Engineer: The target is a nitroreductase domain-containing protein from Nitrososphaerota.

Target sequence: MDVIDALKRRHMCRHFDPTPVEREKLKRLIYAATRAPSGGNQLVREIILVDEPQSVELLRSVVPSFLANSPAAFVICTDLERAAETMGRQGRDILSLLDAGAAAENIALEAVELGLGVSFVRSSTESAVREALGIPSRYRVDIIVGIGYMAKERPPPLKGQKPIIHHNRFGETWIG

Starting minibinder: NDKEIIEMMLRILRRILRLQQKILKDYEEELKKLSDSEKPHIRPKLDDAKIVIRRVKRLIKKYEKKRKQ

Predicted starting complex, target first:
Amino acid sequence: MDVIDALKRRHMCRHFDPTPVEREKLKRLIYAATRAPSGGNQLVREIILVDEPQSVELLRSVVPSFLANSPAAFVICTDLERAAETMGRQGRDILSLLDAGAAAENIALEAVELGLGVSFVRSSTESAVREALGIPSRYRVDIIVGIGYMAKERPPPLKGQKPIIHHNRFGETWIG
Amino acid sequence: NDKEIIEMMLRILRRILRLQQKILKDYEEELKKLSDSEKPHIRPKLDDAKIVIRRVKRLIKKYEKKRKQ
Repeated sequence: MDVIDALKRRHMCRHFDPTPVEREKLKRLIYAATRAPSGGNQLVREIILVDEPQSVELLRSVVPSFLANSPAAFVICTDLERAAETMGRQGRDILSLLDAGAAAENIALEAVELGLGVSFVRSSTESAVREALGIPSRYRVDIIVGIGYMAKERPPPLKGQKPIIHHNRFGETWIG
Repeated sequence: NDKEIIEMMLRILRRILRLQQKILKDYEEELKKLSDSEKPHIRPKLDDAKIVIRRVKRLIKKYEKKRKQ
């Protein structure tokens, strides 16, 4: 599958088949996430795979914005102490969030190739997630990615959106 | 085993319940002190805490029932 094909087909899924995702596919999704940028070549991103039914049930219960019924999820975290030490305050508070977003998008693109759907959860009850998953206070919960087989047929690839493009300076038109 | 999993889930759920109840109380007190322009920042968090409390109570009942089997 070409990258442009994956980009055209990527979408957020609400309804998932309960079929467990195979470990080999989960390993490929983890690999995709590890290929995302990491500031200063320091690995401050850590990933929790949640795929036991009771653990998924618990996670979804404590995250009201987790609307999808995926059978698995990745929880992407940043080690805030290590991020501060290696990247400073701006790296800890801003750059590591940008990097986590890139990791989640890499998962979403690889998921298309694997015939899987994703659902991003970008707002969470962080304290409850920490208790549910045993996450130490030094870690920030950045994003949750629900993952699984789609219960509905994948929609047709998106046709291009009309972007707002400025050329060289804000307000300058790019004809393309 | 199932018994160990049930006990672990109940411990976790009860901690979450206590935490969320304290968080809800704190948000309710903070809301009383905020200006109208500040309130929209807290209301979604307060609503989320209420939802989590309801869901966690439901799960506690579910796992307590399983323990009695």

Analyst: All structures and outcomes here are computed predictions, with no experimental test behind them.

Engineer: The first variant makes the binder swaps R15K and L59N. R15, in helix 1, forms a salt bridge with target E131, and L59, in helix 2, rests against target E57. What happens?

Analyst: Predicted affinity falls. K15 keeps the bridge, but N59 hydrogen-bonds to target S61 instead, and binder Y63 loses its hydrogen bond to target E57. A looser hold on that glutamate may be the cost.

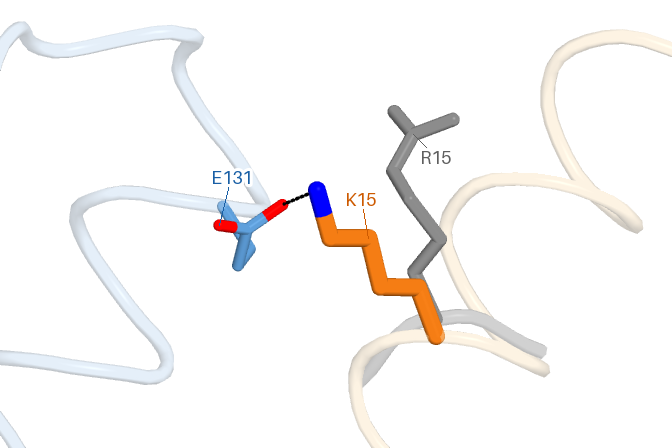
R15K beside target E131, with the old side chain gray, the new one orange and target residues blue. Throughout, dashed lines are the polar contacts of just the one model drawn; only those that persist from model to model count as bonds in the text.

Engineer: What about I12V, R15Q, L19A and I51P? Besides R15's bridge, I12 grazes target L58, E131 and A132, L19 meets target S127, and I51 meets target P64.

Analyst: The modelled interface deteriorates sharply. V12 settles against target L58 and P51 still meets target P64, but the bridge goes and A19 has no lasting contact. Proline may also distort helix 2, where binder D48 and R55 lose contacts.

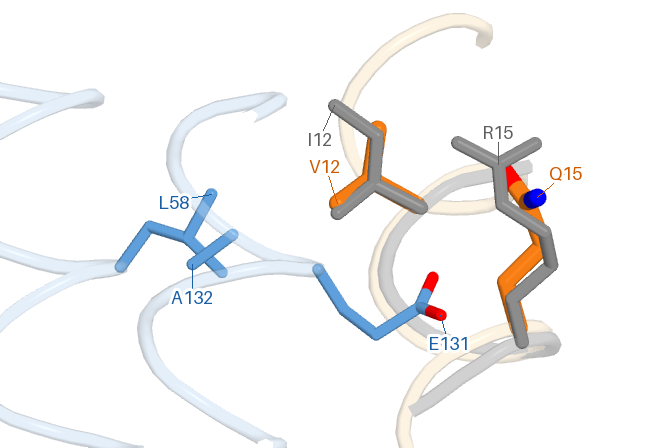
I12V and R15Q with target L58, E131 and A132.

Engineer: And I5M, I16V, V56A and K61R? I16 lies against target V62, E131 and A132. I5 brushes target Q54, V56 brushes target V62, and K61 has no regular partner.

Analyst: Predicted affinity is about level, so the starting sequence remains the working design. M5 engages target Q54 and binder I12 engages target L58, while V16 loses target A132 and A56 is out of contact. Small gains and losses may cancel.

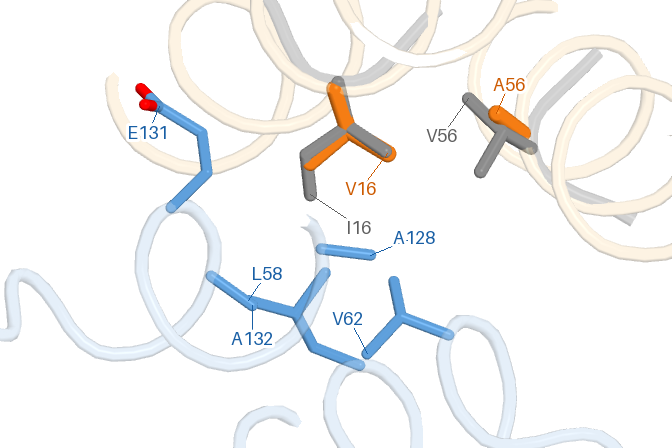
I16V and V56A with target L58, V62, E131 and A132.

Engineer: Suppose I16V comes with Q20M, replacing a helix 1 glutamine that hydrogen-bonds to target S127?

Analyst: Predicted affinity rises, and both swaps enter the working design. M20 lies on target A128, and V16 on target E131 and A132. Binder I12 gains target L58 and A132, and binder L19 gains target E131. Nonpolar side chains plausibly suit this alanine patch, though neither swap is tested alone.

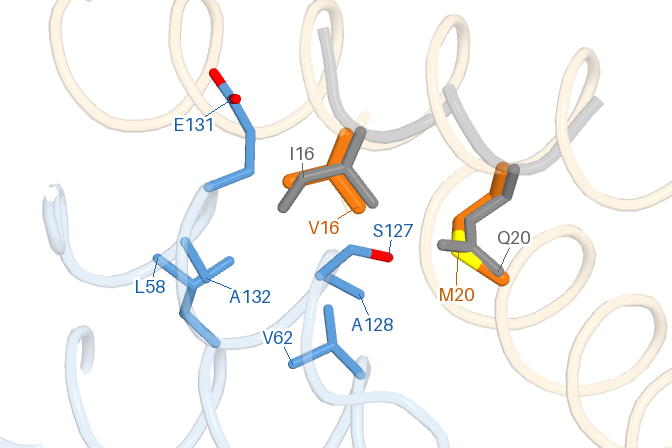
I16V and Q20M with target S127, A128, E131 and A132.

Engineer: From there, take L19V, M20R, D48N and K62R. L19 touches target S127 and E131, and M20 target A128. In helix 2, D48 meets target P64 and hydrogen-bonds to target S124, while K62 forms a salt bridge with target E57.

Analyst: Predicted affinity falls steeply, and the binder has no reliable placement from which to read contacts. Arginine's charge may be unwelcome on the alanine patch, but that is conjecture.

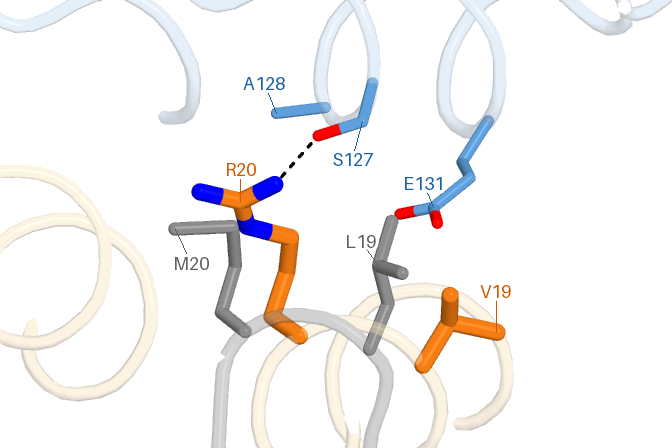
L19V and M20R with target S127, A128 and E131.

Engineer: How do V16A, I51M, V56T and Y63S fare? V16 sits on target E131 and A132, I51 on target P64, V56 skims target S61 and V62, and Y63 hydrogen-bonds to target E57.

Analyst: The modelled interface deteriorates greatly. M51 and T56 keep similar contacts, but A16 hardly reaches the target and S63 loses the bond. Binder I5 and M9 also lose packing. Shortening the side chains at 16 and 63 probably removes support.

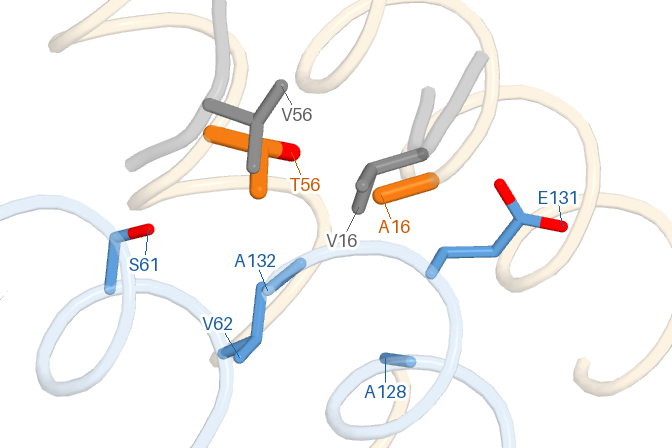
V16A and V56T with target S61, V62, E131 and A132.

Engineer: Next are M9K, R15F, V52N and R55M. M9 covers target Q54 and L58, R15 pairs with target E131, and V52 covers target V62 and P64. R55 touches target S61 and hydrogen-bonds to target R60's backbone.

Analyst: There is a large fall in predicted affinity, with no trustworthy bound arrangement. Making two nonpolar contacts polar while removing both arginines could explain it, but their shares cannot be separated.

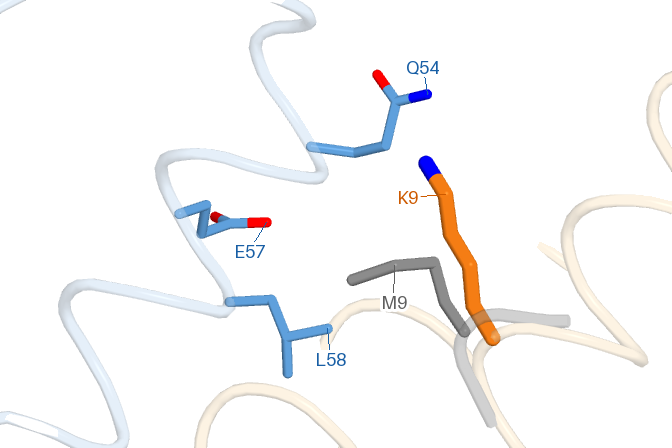
M9K with target Q54, E57 and L58, the variant overlaid on the earlier design's pose.

Engineer: What of V56I with Y63V? V56 only skims target S61 and V62, while Y63 has its bond to target E57.

Analyst: Predicted affinity falls a long way. I56 remains marginal, V63 holds nothing, and binder I5, M9 and I12 lose packing around target Q54 and L58. The tyrosine may help seat this whole end of the binder.

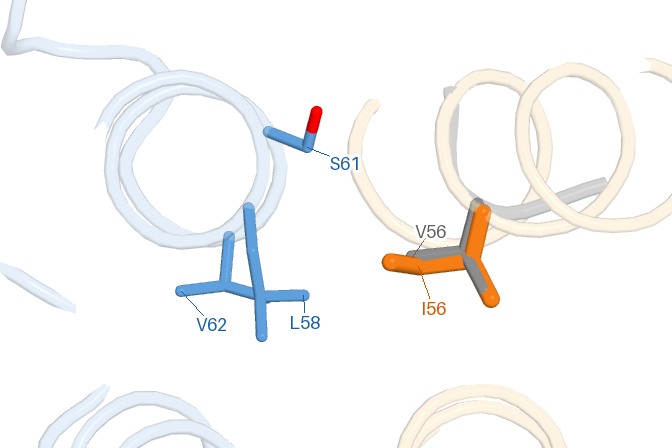
V56I with target L58, S61 and V62.

Engineer: Consider I5M, L13Y, R43Q and R55N. In helix 1, I5 meets target Q54 and L13 target L58. In helix 2, R43 has no stable target contact, and R55 holds target S61 and the backbone of target R60.

Analyst: The modelled interface improves, and the working design takes all four. Y13 keeps its packing on target L58 and adds a hydrogen bond to that residue's backbone. N55 touches target S61 and bonds to its backbone, M5 stays on target Q54, and Q43 remains uninvolved. The new backbone bonds may fix both helices in position, though the gain belongs to the set.

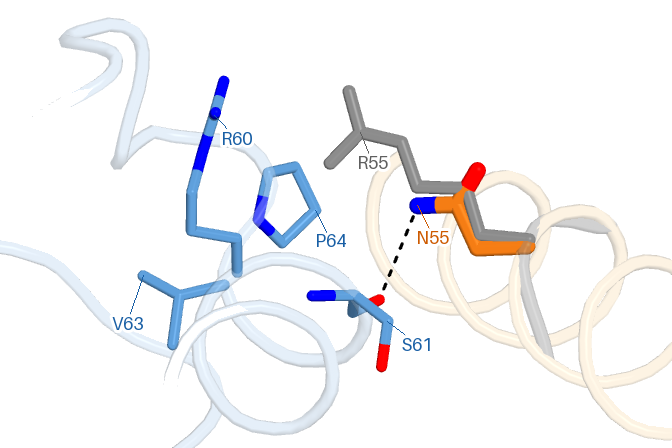
R55N with target R60, S61, V63 and P64.

Engineer: Now M9K, Y13S, R15S and V52S? M9 and Y13 share target L58, with M9 also on target Q54. R15 bridges to target E131, and V52 covers target V62 and P64.

Analyst: Predicted affinity falls heavily. K9 finds a salt bridge with target E52 and a hydrogen bond to target S55, and S15 bonds to target E131. However, S13 and S52 make only glancing contact, and binder Y63 loses target E57. The new polar links apparently cannot replace what is lost.

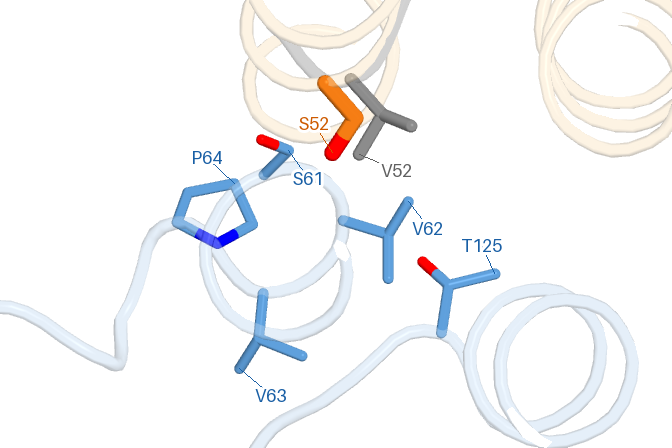
V52S with target S61, V62, V63, P64 and T125.

Engineer: What follows from I12V, Y13F, L19I and Y63N? I12 touches target L58 and A132, and L19 target S127 and E131. The tyrosines bond to target L58's backbone and target E57, respectively.

Analyst: A severe deterioration of the modelled interface. V12 and F13 keep their packing, but both tyrosine bonds vanish, I19 keeps only target E131, and binder M5 and M9 leave target Q54. Losing the two bonds is a likely contributor.

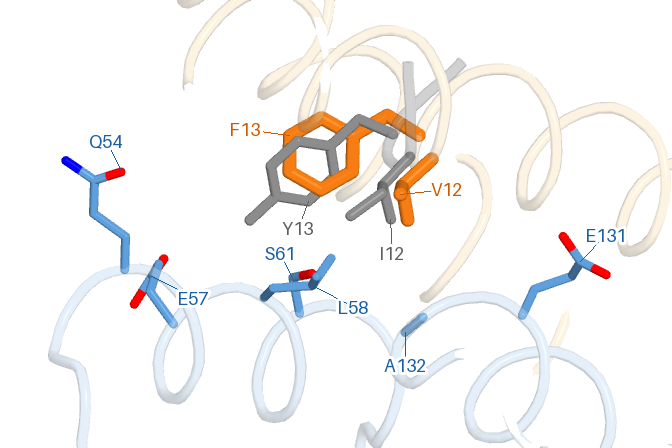
I12V and Y13F with target Q54, E57, L58 and A132.

Engineer: Then M9F, Y13N, K62E and Y63F? M9 rests on target Q54 and L58, Y13 holds target L58, and K62 and Y63 both engage target E57.

Analyst: Predicted affinity falls sharply. F9 adds target S55 and F63 moves to target Q54, but N13 scarcely reaches target L58. Both original links to target E57 go, although binder R58 forms a substitute bridge. The new E62 may also repel that glutamate.

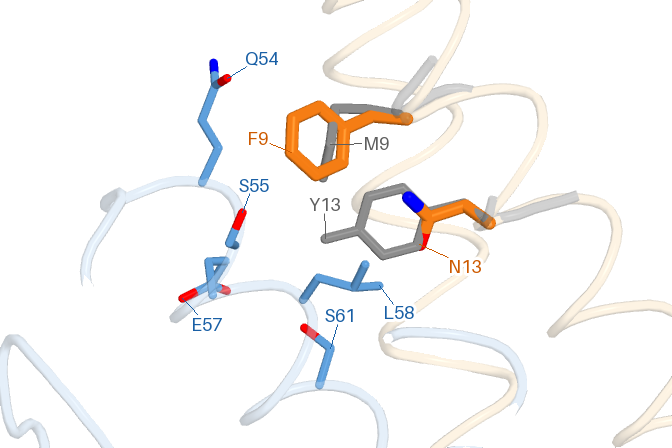
M9F and Y13N with target Q54, S55, E57 and L58.

Engineer: How about I12V, D48L, N55S and L59V? I12 spans target L58 and A132, D48 meets target P64, N55 touches and bonds to target S61, and L59 leans on target E57.

Analyst: This variant's modelled interface deteriorates badly. V12 keeps its partners and L48 adds target S124 and T125. S55 retains the backbone bond without the packing, and V59 only grazes the target. Thinner packing along helix 2 may matter, but the contacts do not fully explain so large a loss.

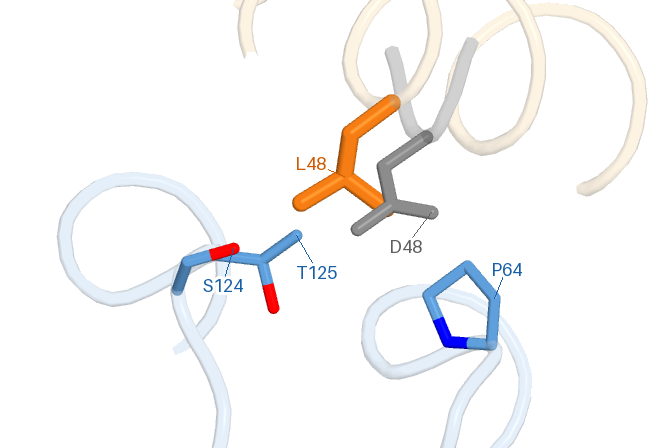
D48L with target P64, S124 and T125.

Engineer: And V16I with Y63R, where V16 meets target E131 and A132, and Y63 bonds to target E57?

Analyst: Predicted affinity falls. I16 adds target L58 and V62, but R63 lies on target Q54 without the bond, and binder M5, M9 and I12 lose packing. Since isoleucine and valine at 16 appeared in comparable designs earlier, Y63R is the likelier cause.

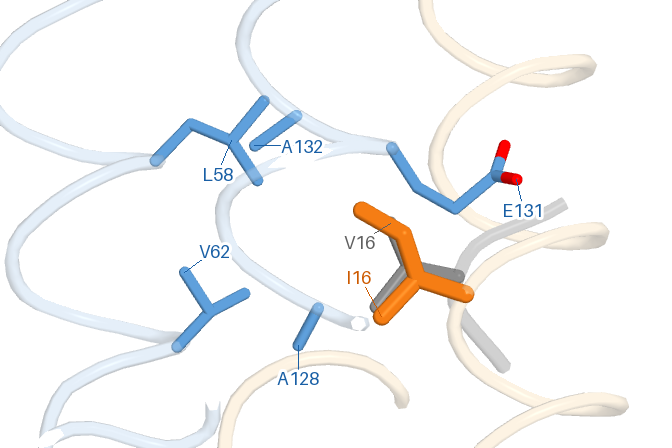
V16I with target L58, V62, E131 and A132.

Engineer: Take Y13P, V52L, V56I and L59E. Y13 holds target L58, V52 covers target V62 and P64, V56 brushes target S61 and V62, and L59 meets target E57.

Analyst: The fall in predicted affinity is large, and the binder's position becomes uncertain. Proline could disrupt helix 1 and E59 could repel target E57, but there are no dependable contacts to check either idea.

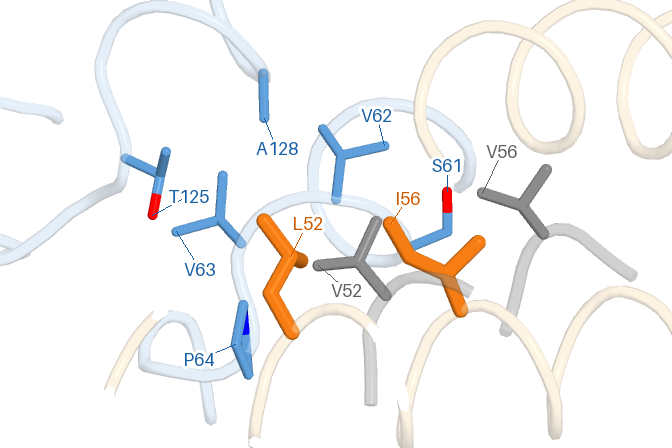
V52L and V56I with target S61, V62 and P64.

Engineer: What do D2Y, Y13F, L34M and D36K do? Only Y13 steadily touches the target, at L58. D2 is in helix 1, L34 in the loop and D36 in helix 2.

Analyst: The modelled interface deteriorates. F13 still lies against target L58 but lacks the hydroxyl for the backbone bond, and the other three stay out of contact. That points to the hydroxyl, although the other swaps could affect the binder's fold.

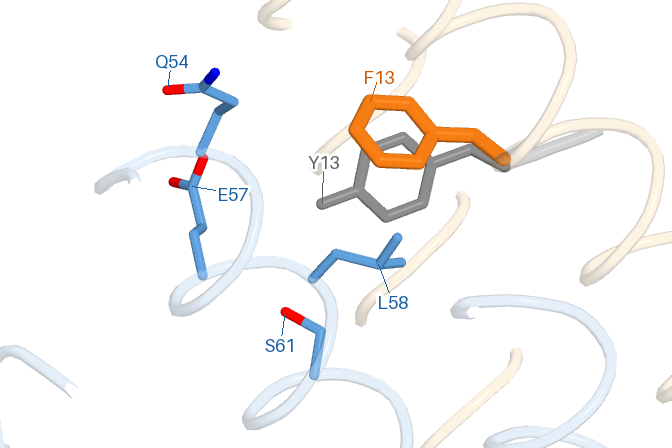
Y13F with target Q54, E57, L58 and S61.

Engineer: Suppose V16A is paired with K62Y. V16 sits on target E131 and A132, and K62 bridges to target E57.

Analyst: Predicted affinity falls greatly, and the binder shifts. A16 just skims target L58, S61 and V62, Y62 has no lasting partner, and binder M9 slides from target Q54 and L58 to target E57. Weakening a contact on each helix probably lets the binder slip.

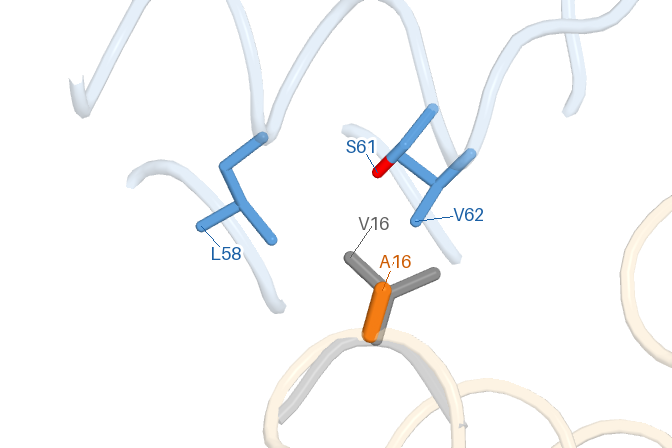
V16A with target L58, S61 and V62, the old binder overlaid on the new pose.

Engineer: What about R15Q, D48E, I51A and K62I? R15 and K62 form salt bridges with target E131 and E57, respectively, while D48 and I51 both touch target P64.

Analyst: Here predicted affinity falls. E48 adds target S124 and a bond to target T125's backbone, A51 keeps target P64, and Q15 still touches target E131. But I62 is out of contact and both bridges are gone, which likely outweighs the additions.

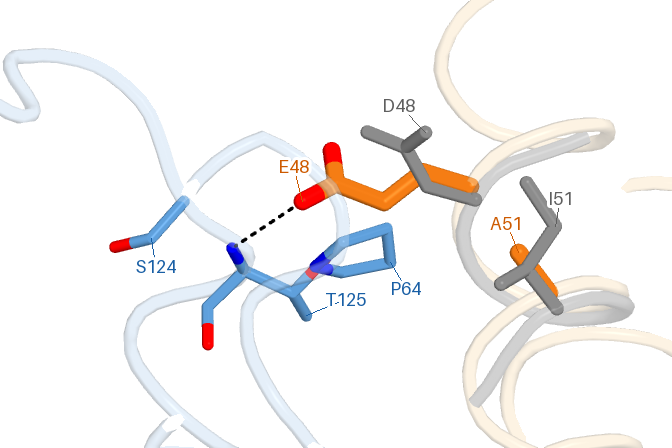
D48E and I51A with target P64, S124 and T125.

Engineer: Which design comes out best overall?

Analyst: The working design carrying I5M, L13Y, I16V, Q20M, R43Q and R55N. Its predicted affinity is higher than the start's, and its interface is modelled with confidence.

Final sequence: NDKEMIEMMLRIYRRVLRLMQKILKDYEEELKKLSDSEKPHIQPKLDDAKIVIRNVKRLIKKYEKKRKQ

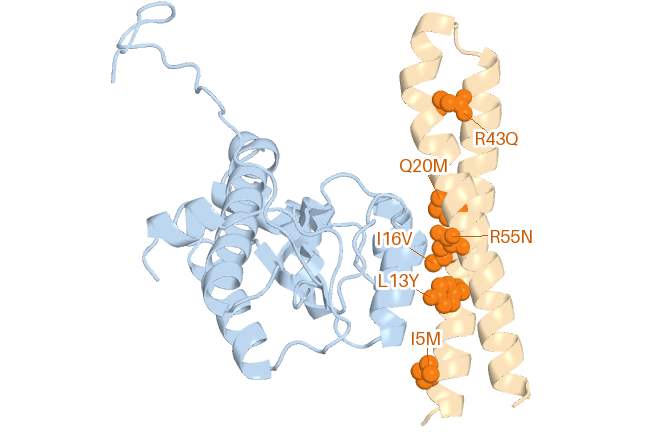
The whole final complex, with the target pale blue, the binder pale orange and side chains that differ from the start as orange spheres.

Engineer: So what does this target want from a binder?

Analyst: The predictions favor nonpolar packing flanked by specific polar links, though grouped swaps leave individual roles inferred. On helix 1, M5, M9 and I12 cover target Q54, L58 and A132, while V16, L19 and M20 cover the target patch from T125 to A132. Tyrosine at 13 supplies both a ring against target L58 and a hydroxyl for its backbone.

On helix 2, D48, I51 and nonpolar V52 gather at target P64, N55 bonds to target S61's backbone, and L59 rests on target E57. The target's glutamates favor positive partners, R15 for target E131 and K62 for target E57, with Y63 also hydrogen-bonding to the latter. Every variant replacing Y63 has lower predicted affinity.

The predictions argue against removing either tyrosine's hydroxyl, giving up the salt bridges, shrinking binder position 16 to alanine, making positions 9, 52 or 59 polar, or putting proline in either helix.